Designing a minibinder against the ferric uptake regulator FUR

The target is the ferric uptake regulation protein FUR from Clostridiaceae. Its site combines a helical face, a hydrophobic patch around two strands, and loops bearing charged side chains.

Target sequence: MNIQLLLRQNGLKITKPRETILAILREADHGMDAEWIREQAVLRGIYINLSTVYRTLDLLEELNILEKFDLGDHRYNYVLKKDHHRHTLTCEICHKSVDMDCPMTKIEELINRETGFSIKEHHLELKGVCRECAQKKERNASSQKKGA

Starting binder, 74 residues with two helices: KRRLIRLALRRYRRTTRRLTRILRRLKRQLKRLKKQGKKKKVKYTKKKIDIVKGNLRGNTRYTRKVLRIIRAMP

Computed backbone of the complex, before any changes:
């Protein structure tokens, strides 16, 4: 993820606090509350007061860059949103459709790293058989009309 | 310095206790929601549980990082 590009695409000035907060969230494999994020900034030698952290997090949440969770103690946890492309899986037998989150975020990062290309769009079409139809195939030879 | 190490460990223990308490509460809530058949709320509560479990791991990693920084101080 290119933080400066992300900020520009959302009409935001590039500031040290915004860059720092996004970098901390990008490196985290877990959610963080605002106090935790400020402490991570201090470990990097960057001072951001807590009110600035809250304002930045609220702005980024409104822009759908991060997600906010209330864990039940009036402390919100913030998680950086992954790409929210959704793809449809359609069963080849029953034709049911299930939506899934796009798995391509890591792959696009790899492609950018290795080729320098910024992926603007991709197409992912998945075909398969749902669990129920796969199990039905096993039972077709012994299928019975409902007895009741 | 020993004082800084004590402060970091106290914070680690306090945060761990808070997160563990939240995790237990969310697990009880999940059990109730499953009995009630509230599928959307079950999914959302599971997501919260995953976040709390991640926060427990992150608290350990954060504390180790802080202790490394303190040990490296002149």
């Amino acid at each position: 993820m290119n933080i400066q590009l992300l900020l520009r695409q959302n009409g935001l000035k590039i500031t040290k606090p915004r860059e720092t907060i996004l970098a901390i969230l990008r490196e985290a494999d877990h959610g963080m509350d605002a106090e935790w994020i400020r402490e991570q900034a201090v470990l990097r030698g960057i001072y951001i007061n807590l009110s600035t952290v809250y304002r930045t997090l609220d702005l980024l949440e409104e822009l759908n860059i991060l997600e906010k969770f209330d864990l039940g103690d009036h402390r919100y946890n913030y998680v950086l949103k992954k790409d929210h492309h959704r793809h449809t899986l359609t069963c080849e037998i029953c034709h049911k459709s299930v939506d899934m989150d796009c798995p391509m975020t890591k792959i696009e990062e790899l492609i950018n790293r290795e080729t320098g290309f910024s992926i603007k769009e991709h197409h992912l079409e998945l075909k398969g058989v749902c669990r129920e139809c796969a199990q039905k195939k096993e039972r077709n030879a012994s299928s019975q009309k409902k007895g009741a | 310095k020993r004082r800084l190490i004590r402060l970091a460990l106290r914070r680690y223990r306090r945060t761990t206790r808070r997160l563990t308490r939240i995790l237990r509460r969310l697990k009880r809530q999940l059990k109730r929601l499953k009995k009630q058949g509230k599928k959307k709320k079950v999914k959302y509560t599971k997501k919260k549980i995953d976040i709390v479990k991640g926060n427990l791991r992150g608290n350990t990693r954060y504390t180790r990082k802080v202790l490394r920084i303190i040990r490296a101080m002149p």

All structures and binding outcomes here are computed predictions, not measurements. Each variant is made from, and compared with, the best design so far, called the template.

1. Suppose K48E and K65F are introduced in binder helix 2. What happens to binding? Result: Predicted binding decreases. Binder Lys48 rests against target Leu71 and hydrogen-bonds to the Asp70 backbone, a bond glutamate cannot donate. Binder Lys65 sits near target Arg44, so replacing it might ease repulsion. The variant cannot be placed reliably, leaving the cause uncertain.

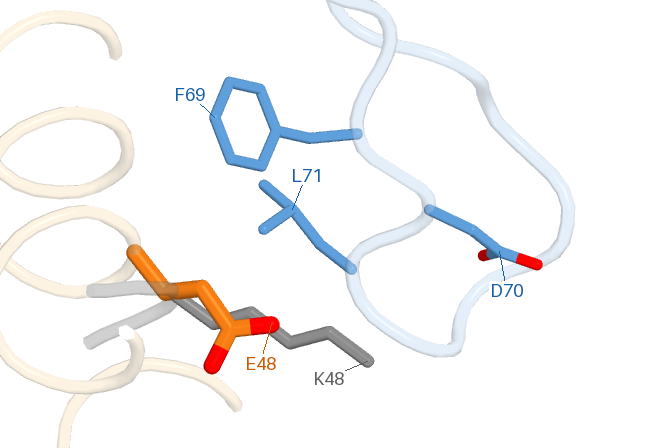
K48E beside target Phe69, Asp70 and Leu71, with the old side chain gray, the new one orange and target residues blue. Only one of the repeated predictions is pictured each time, with dashes for its possible hydrogen bonds; some don't hold up in repeat predictions, and the text doesn't count them.

2. Would Y44F and R61K, both in helix 2, be expected to raise or lower binding? Result: Neither; predicted binding is about the same. Binder residue 44 lies against target Phe69 with or without its hydroxyl. Binder Lys61 lacks arginine's salt bridge to target Asp29, and binder Asn55 loses a backbone hydrogen bond, suggesting that neither link is essential.

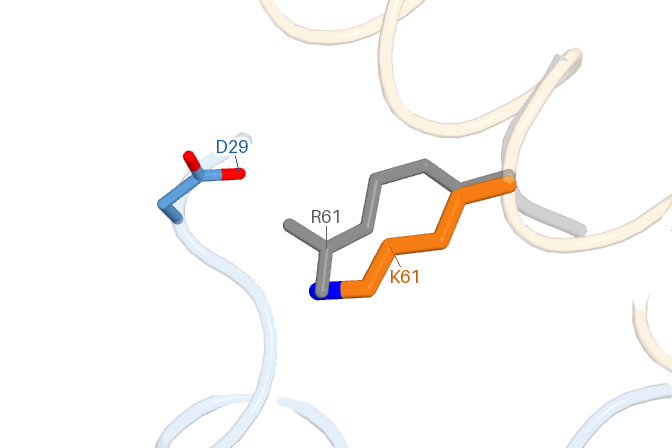
R61K beside target Asp29.

3. True or false: a variant with R11Y and N55H binds about as well as the template? Result: False; it is predicted to bind worse. In the template, Arg11 of helix 1 forms a salt bridge with target Glu39, while Asn55 of helix 2 hydrogen-bonds to target Gly31 and Asn77. The new rings may disrupt these links, but no dependable pose emerges to show it.

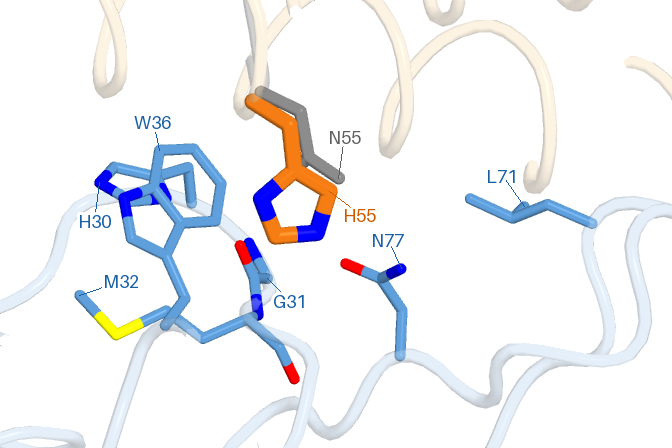
N55H laid onto the template's pose, near target Gly31, Trp36 and Asn77.

4. What would you anticipate from V52A and N55M in helix 2? Result: A predicted improvement, making this the template. Binder Ala52 only grazes target Leu71, where valine made fuller contact. Binder Met55 trades asparagine's hydrogen bonds for packing against target Gly31, Phe69 and Leu71, a patch that plausibly suits a flexible nonpolar chain. The binder also shifts, bringing its Arg11 and Thr15 against target Trp36 and its Arg18 into a salt bridge with target Asp33. Either change could be responsible.

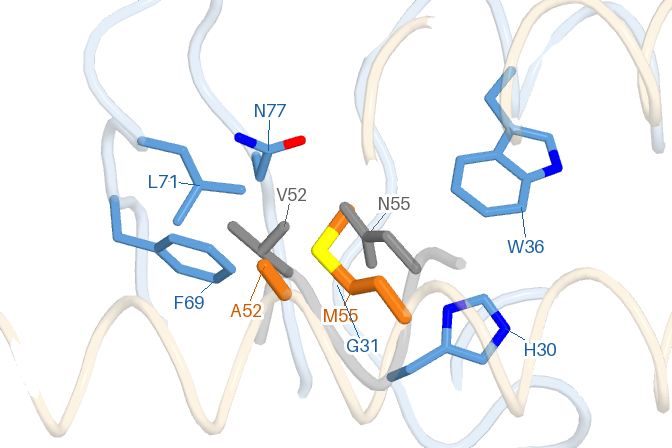
N55M and V52A with target Gly31, Trp36, Phe69, Leu71 and Asn77.

5. Are A8H and L19M in helix 1 likely to hurt the interaction? Result: Yes, modelled binding weakens. Before and after, these positions only brush target Leu43 and Leu71, respectively, so their own contacts explain little. The binder moves, however, and loses hydrogen bonds to target Asn77 and Arg44, which may account for the decline.

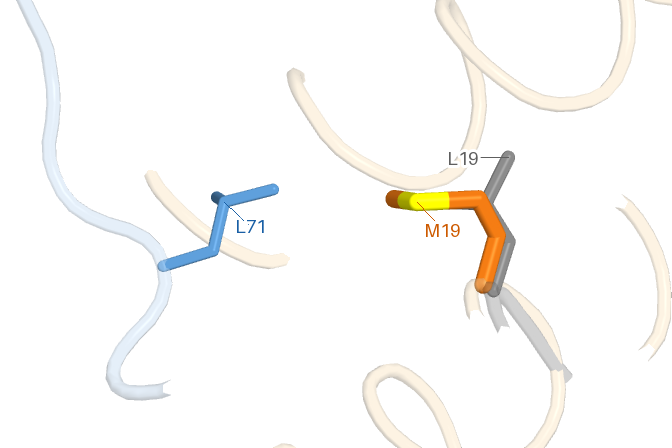
L19M near target Leu71, with the old binder laid onto the new pose.

6. After R18T and Y62H, does binding go down? Result: Yes, predicted binding falls sharply, and the variant has no reliable placement. Binder Arg18, in helix 1, normally bridges target Asp33 and Asp73 and hydrogen-bonds to Asn77. Binder Tyr62, in helix 2, meets target Glu27 and Gln40 and hydrogen-bonds to Arg44. Neutral threonine cannot replace those salt bridges, though histidine may share the blame.

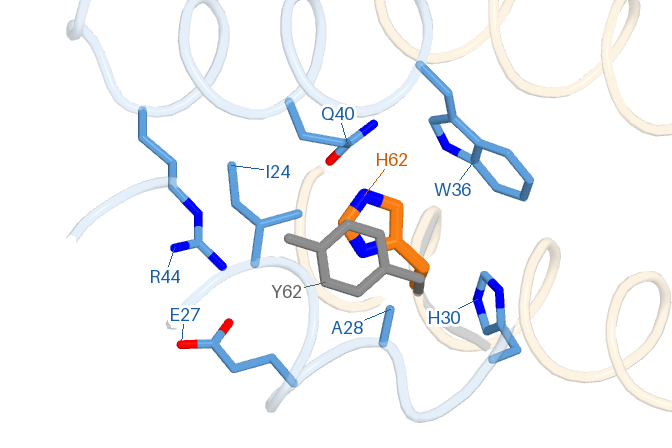
Y62H laid onto the template's pose, near target Glu27, Gln40 and Arg44.

7. Suppose helix 1 receives R11N and R18D. What happens to binding? Result: Predicted binding stays put, as does the template. Binder Asn11 still touches target Glu39 but forms no salt bridge. Binder Asp18 gives up the target's two aspartates and pairs with its Arg75, previously an unfavorable like-charged neighbor. That pairing, along with new packing on target Trp36 and Met32, may offset the losses.

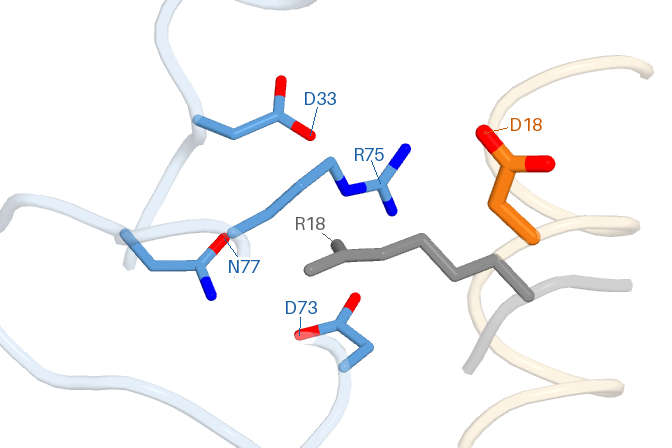
R18D among target Asp33, Asp73, Arg75 and Asn77.

8. Would R61L and Y62S in helix 2 raise or lower binding? Result: Neither, by prediction, so the template is kept. Binder Arg61 only skims the target loop around Asp29, and leucine finds no lasting contact. Binder Ser62 loses tyrosine's packing and hydrogen bond, just reaching target Trp36 and Gln40. The contacts do not explain why this costs so little.

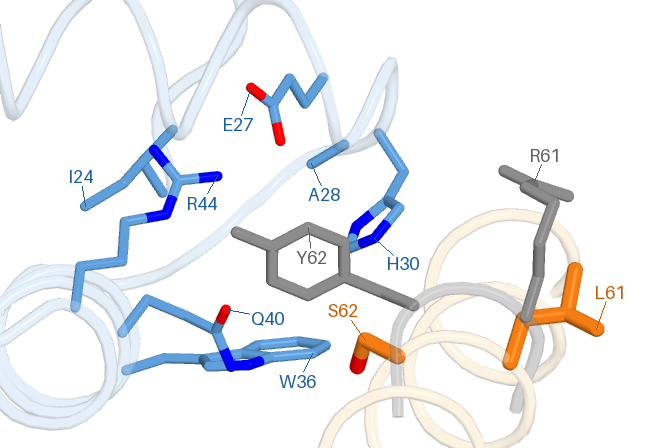
Y62S and R61L near target Glu27, His30, Trp36, Gln40 and Arg44.

9. True or false: R25K with M55Y leaves binding about equal? Result: False; computed binding is worse. In helix 1, binder Lys25 loses arginine's hold on the backbone of target Leu71 and on Gly72. In helix 2, binder Tyr55 gains target His30 and Asn77 but leaves Phe69. Lysine's shorter reach or the rigid ring's fit could be the problem.

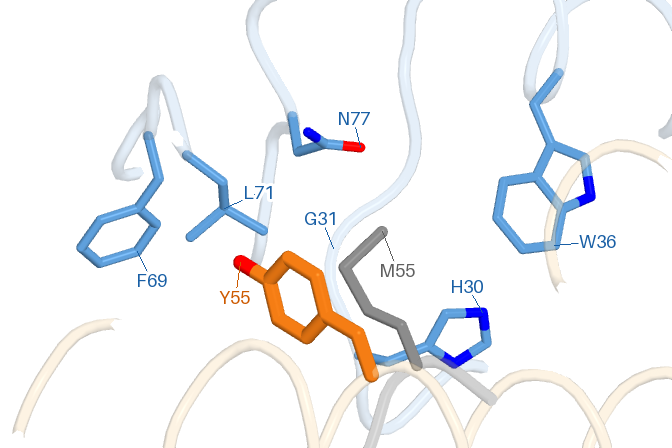
M55Y with target His30, Gly31, Phe69, Leu71 and Asn77.

10. What would you anticipate from R18K and N59Y? Result: A predicted decline, with no trustworthy pose. Lysine keeps the charge of binder Arg18 but lacks the broad, forked tip suited to spanning target Asp33 and Asp73. Binder Asn59, in helix 2, lies against target Trp36, where tyrosine might be too bulky.

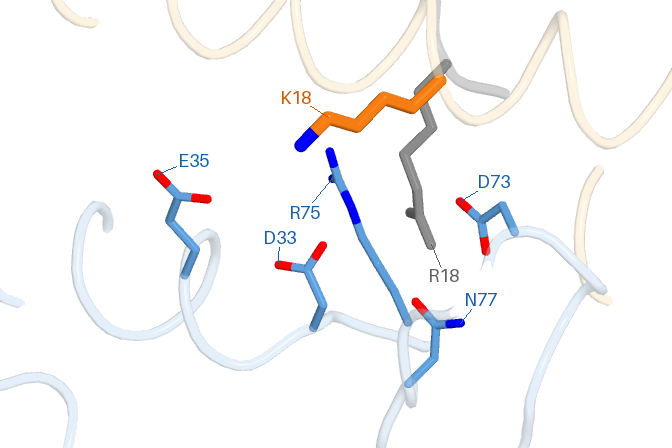
R18K laid onto the template's pose, near target Asp33, Asp73 and Arg75.

11. Are R18K and R25K together likely to hurt the interaction? Result: Yes, it is predicted to weaken. Binder Lys18 keeps the salt bridge to target Asp73 but loses Asp33 and Asn77, and binder Lys25 again finds no stable partner. As the pose shifts, binder Met55 moves from target Phe69 and Leu71 to Trp36 and Asn77. Both changes preserve charge, so arginine's shape probably matters at one or both of these helix 1 positions.

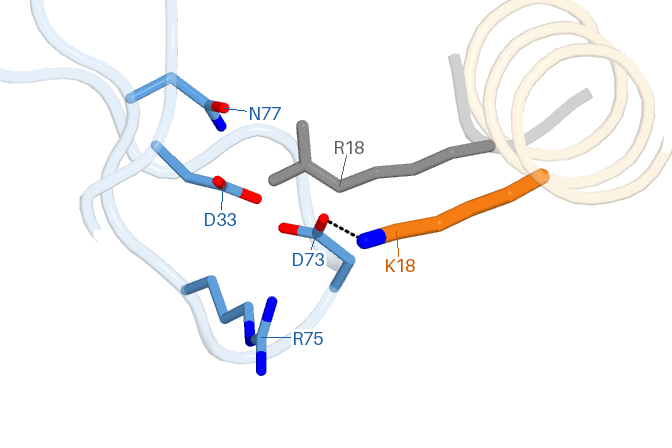
R18K among target Asp33, Asp73, Arg75 and Asn77.

12. After K48I and Y62M in helix 2, does binding go down? Result: Yes, modelled binding drops. The changes replace binder Lys48, which leans on target Leu71, and the ring lying against target Glu27 and Gln40. The variant's placement is too uncertain to reveal new contacts. Since serine was tolerated at position 62, losing the ring seems an incomplete explanation.

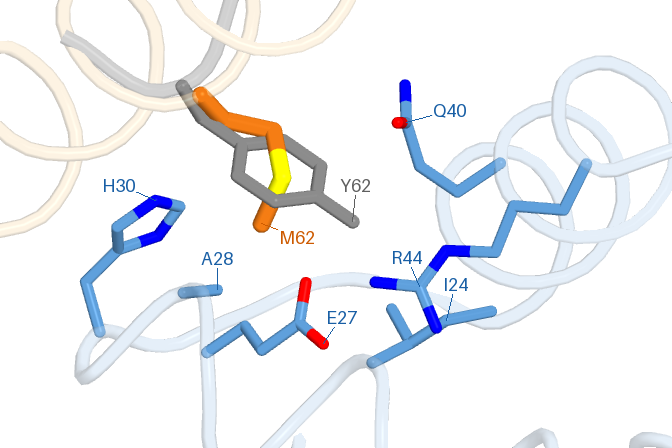
Y62M laid onto the template's pose, near target Glu27, Gln40 and Arg44.

13. Suppose L4F and Y62F are introduced. What happens to binding? Result: Predicted binding increases, and this becomes the template. Early in helix 1, binder Phe4 settles against target Leu43, which leucine hardly reached. Binder Phe62 loses the hydrogen bond to target Arg44 but adds Ala28, His30 and Met32 to its contacts with Glu27 and Gln40. Broader nonpolar packing probably helps, although the two contributions cannot be separated.

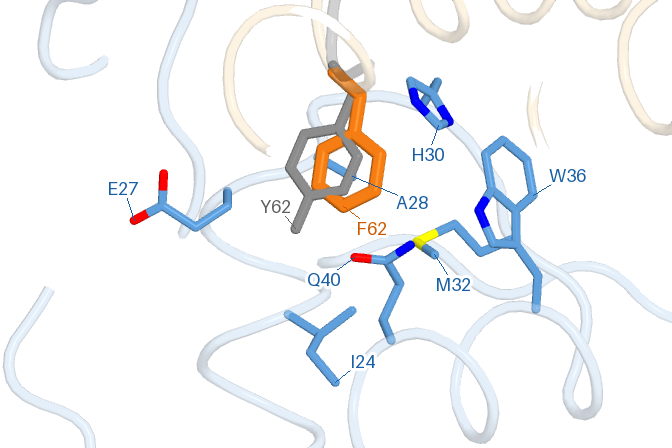
Y62F near target Glu27, Ala28, His30, Met32 and Gln40, with the old binder laid onto the new pose.

14. Would R18L and K47L be expected to raise or lower binding? Result: Lower it greatly, by prediction, leaving no credible pose. Binder Lys47, in helix 2, has no consistent target contact in this template. Suspicion therefore leans toward position 18, where leucine would face target Asp33, Asp73 and Arg75 without pairing with any of them.

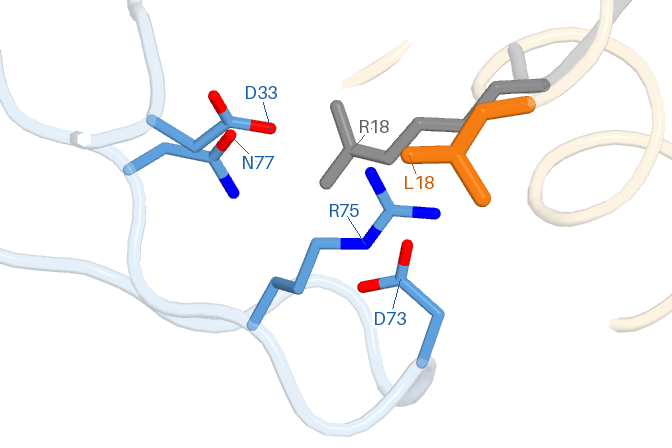
R18L laid onto the template's pose, near target Asp33, Asp73 and Arg75.

15. True or false: a variant with R11H and F62W binds about as well as the template? Result: False; it is predicted to bind far worse. Binder His11 keeps target Trp36 but exchanges the Glu39 salt bridge for a hydrogen bond. Binder Trp62 retains phenylalanine's partners, adding target Trp36 and a hydrogen bond to Gln40. Elsewhere, binder Leu7 and Lys65 lose target Leu43 and Glu27, respectively. These modest differences do not readily explain so large a fall.

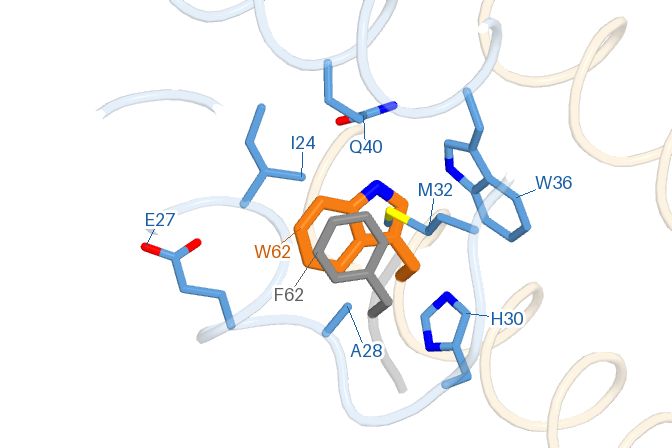
F62W with target Glu27, His30, Met32, Trp36 and Gln40.

16. What would you anticipate from I22N and K65E? Result: A predicted improvement, and both changes are kept. In helix 1, binder Asn22 preserves isoleucine's packing against target Leu71 and Asp73 and adds a hydrogen bond to Asp73, suggesting that an amide suits this loop. In helix 2, binder Glu65 loses lysine's bond to the target Glu27 backbone and only grazes Leu43. The binder shifts, restoring its Tyr44 contact with target Phe69 and its Lys47 salt bridge with target Glu67, while its Arg14 parts from target Glu39. Neither change can be credited alone.

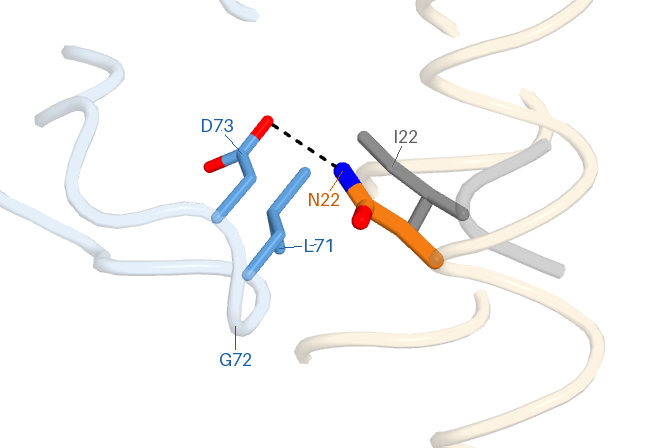
I22N beside target Leu71, Gly72 and Asp73.

The overall best is variant 16, which carries L4F, I22N, V52A, N55M, Y62F and K65E. Its interface is modelled with confidence, and it is predicted to bind far better than the start.

Final sequence: KRRFIRLALRRYRRTTRRLTRNLRRLKRQLKRLKKQGKKKKVKYTKKKIDIAKGMLRGNTRFTREVLRIIRAMP

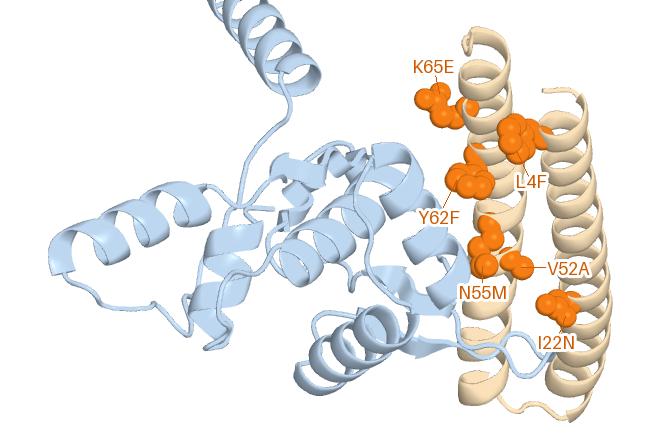
The final complex, with the target pale blue, the binder pale orange and side chains that differ from the start as orange spheres.

What does this target want from a binder? Along helix 1, the predictions favor polar partners: binder Arg11 for target Glu39, binder Arg18 for target Asp33 and Asp73, binder Asn22 for target Asp73, and binder Arg25 for the backbone of target Gly72.

Along helix 2, they mainly favor packing. Binder Tyr44 and Ile51 cover target Phe69, a flexible Met55 and Asn59 of the binder meet target Trp36, and binder Phe62 and Val66 lie along the target helix bearing Leu43. Binder lysines 47 and 48 add links to target Glu67 and the Asp70 backbone.

Because the changes come in pairs, advice on what to avoid is tentative. The predictions disfavor threonine, leucine or lysine at binder position 18, though aspartate is tolerated in one pairing. They also disfavor lysine at 25, replacing Lys48, and histidine or tyrosine at 11 or 55. At 62, they favor phenylalanine and tolerate serine, whereas histidine, methionine and tryptophan each appear in variants predicted to bind more weakly.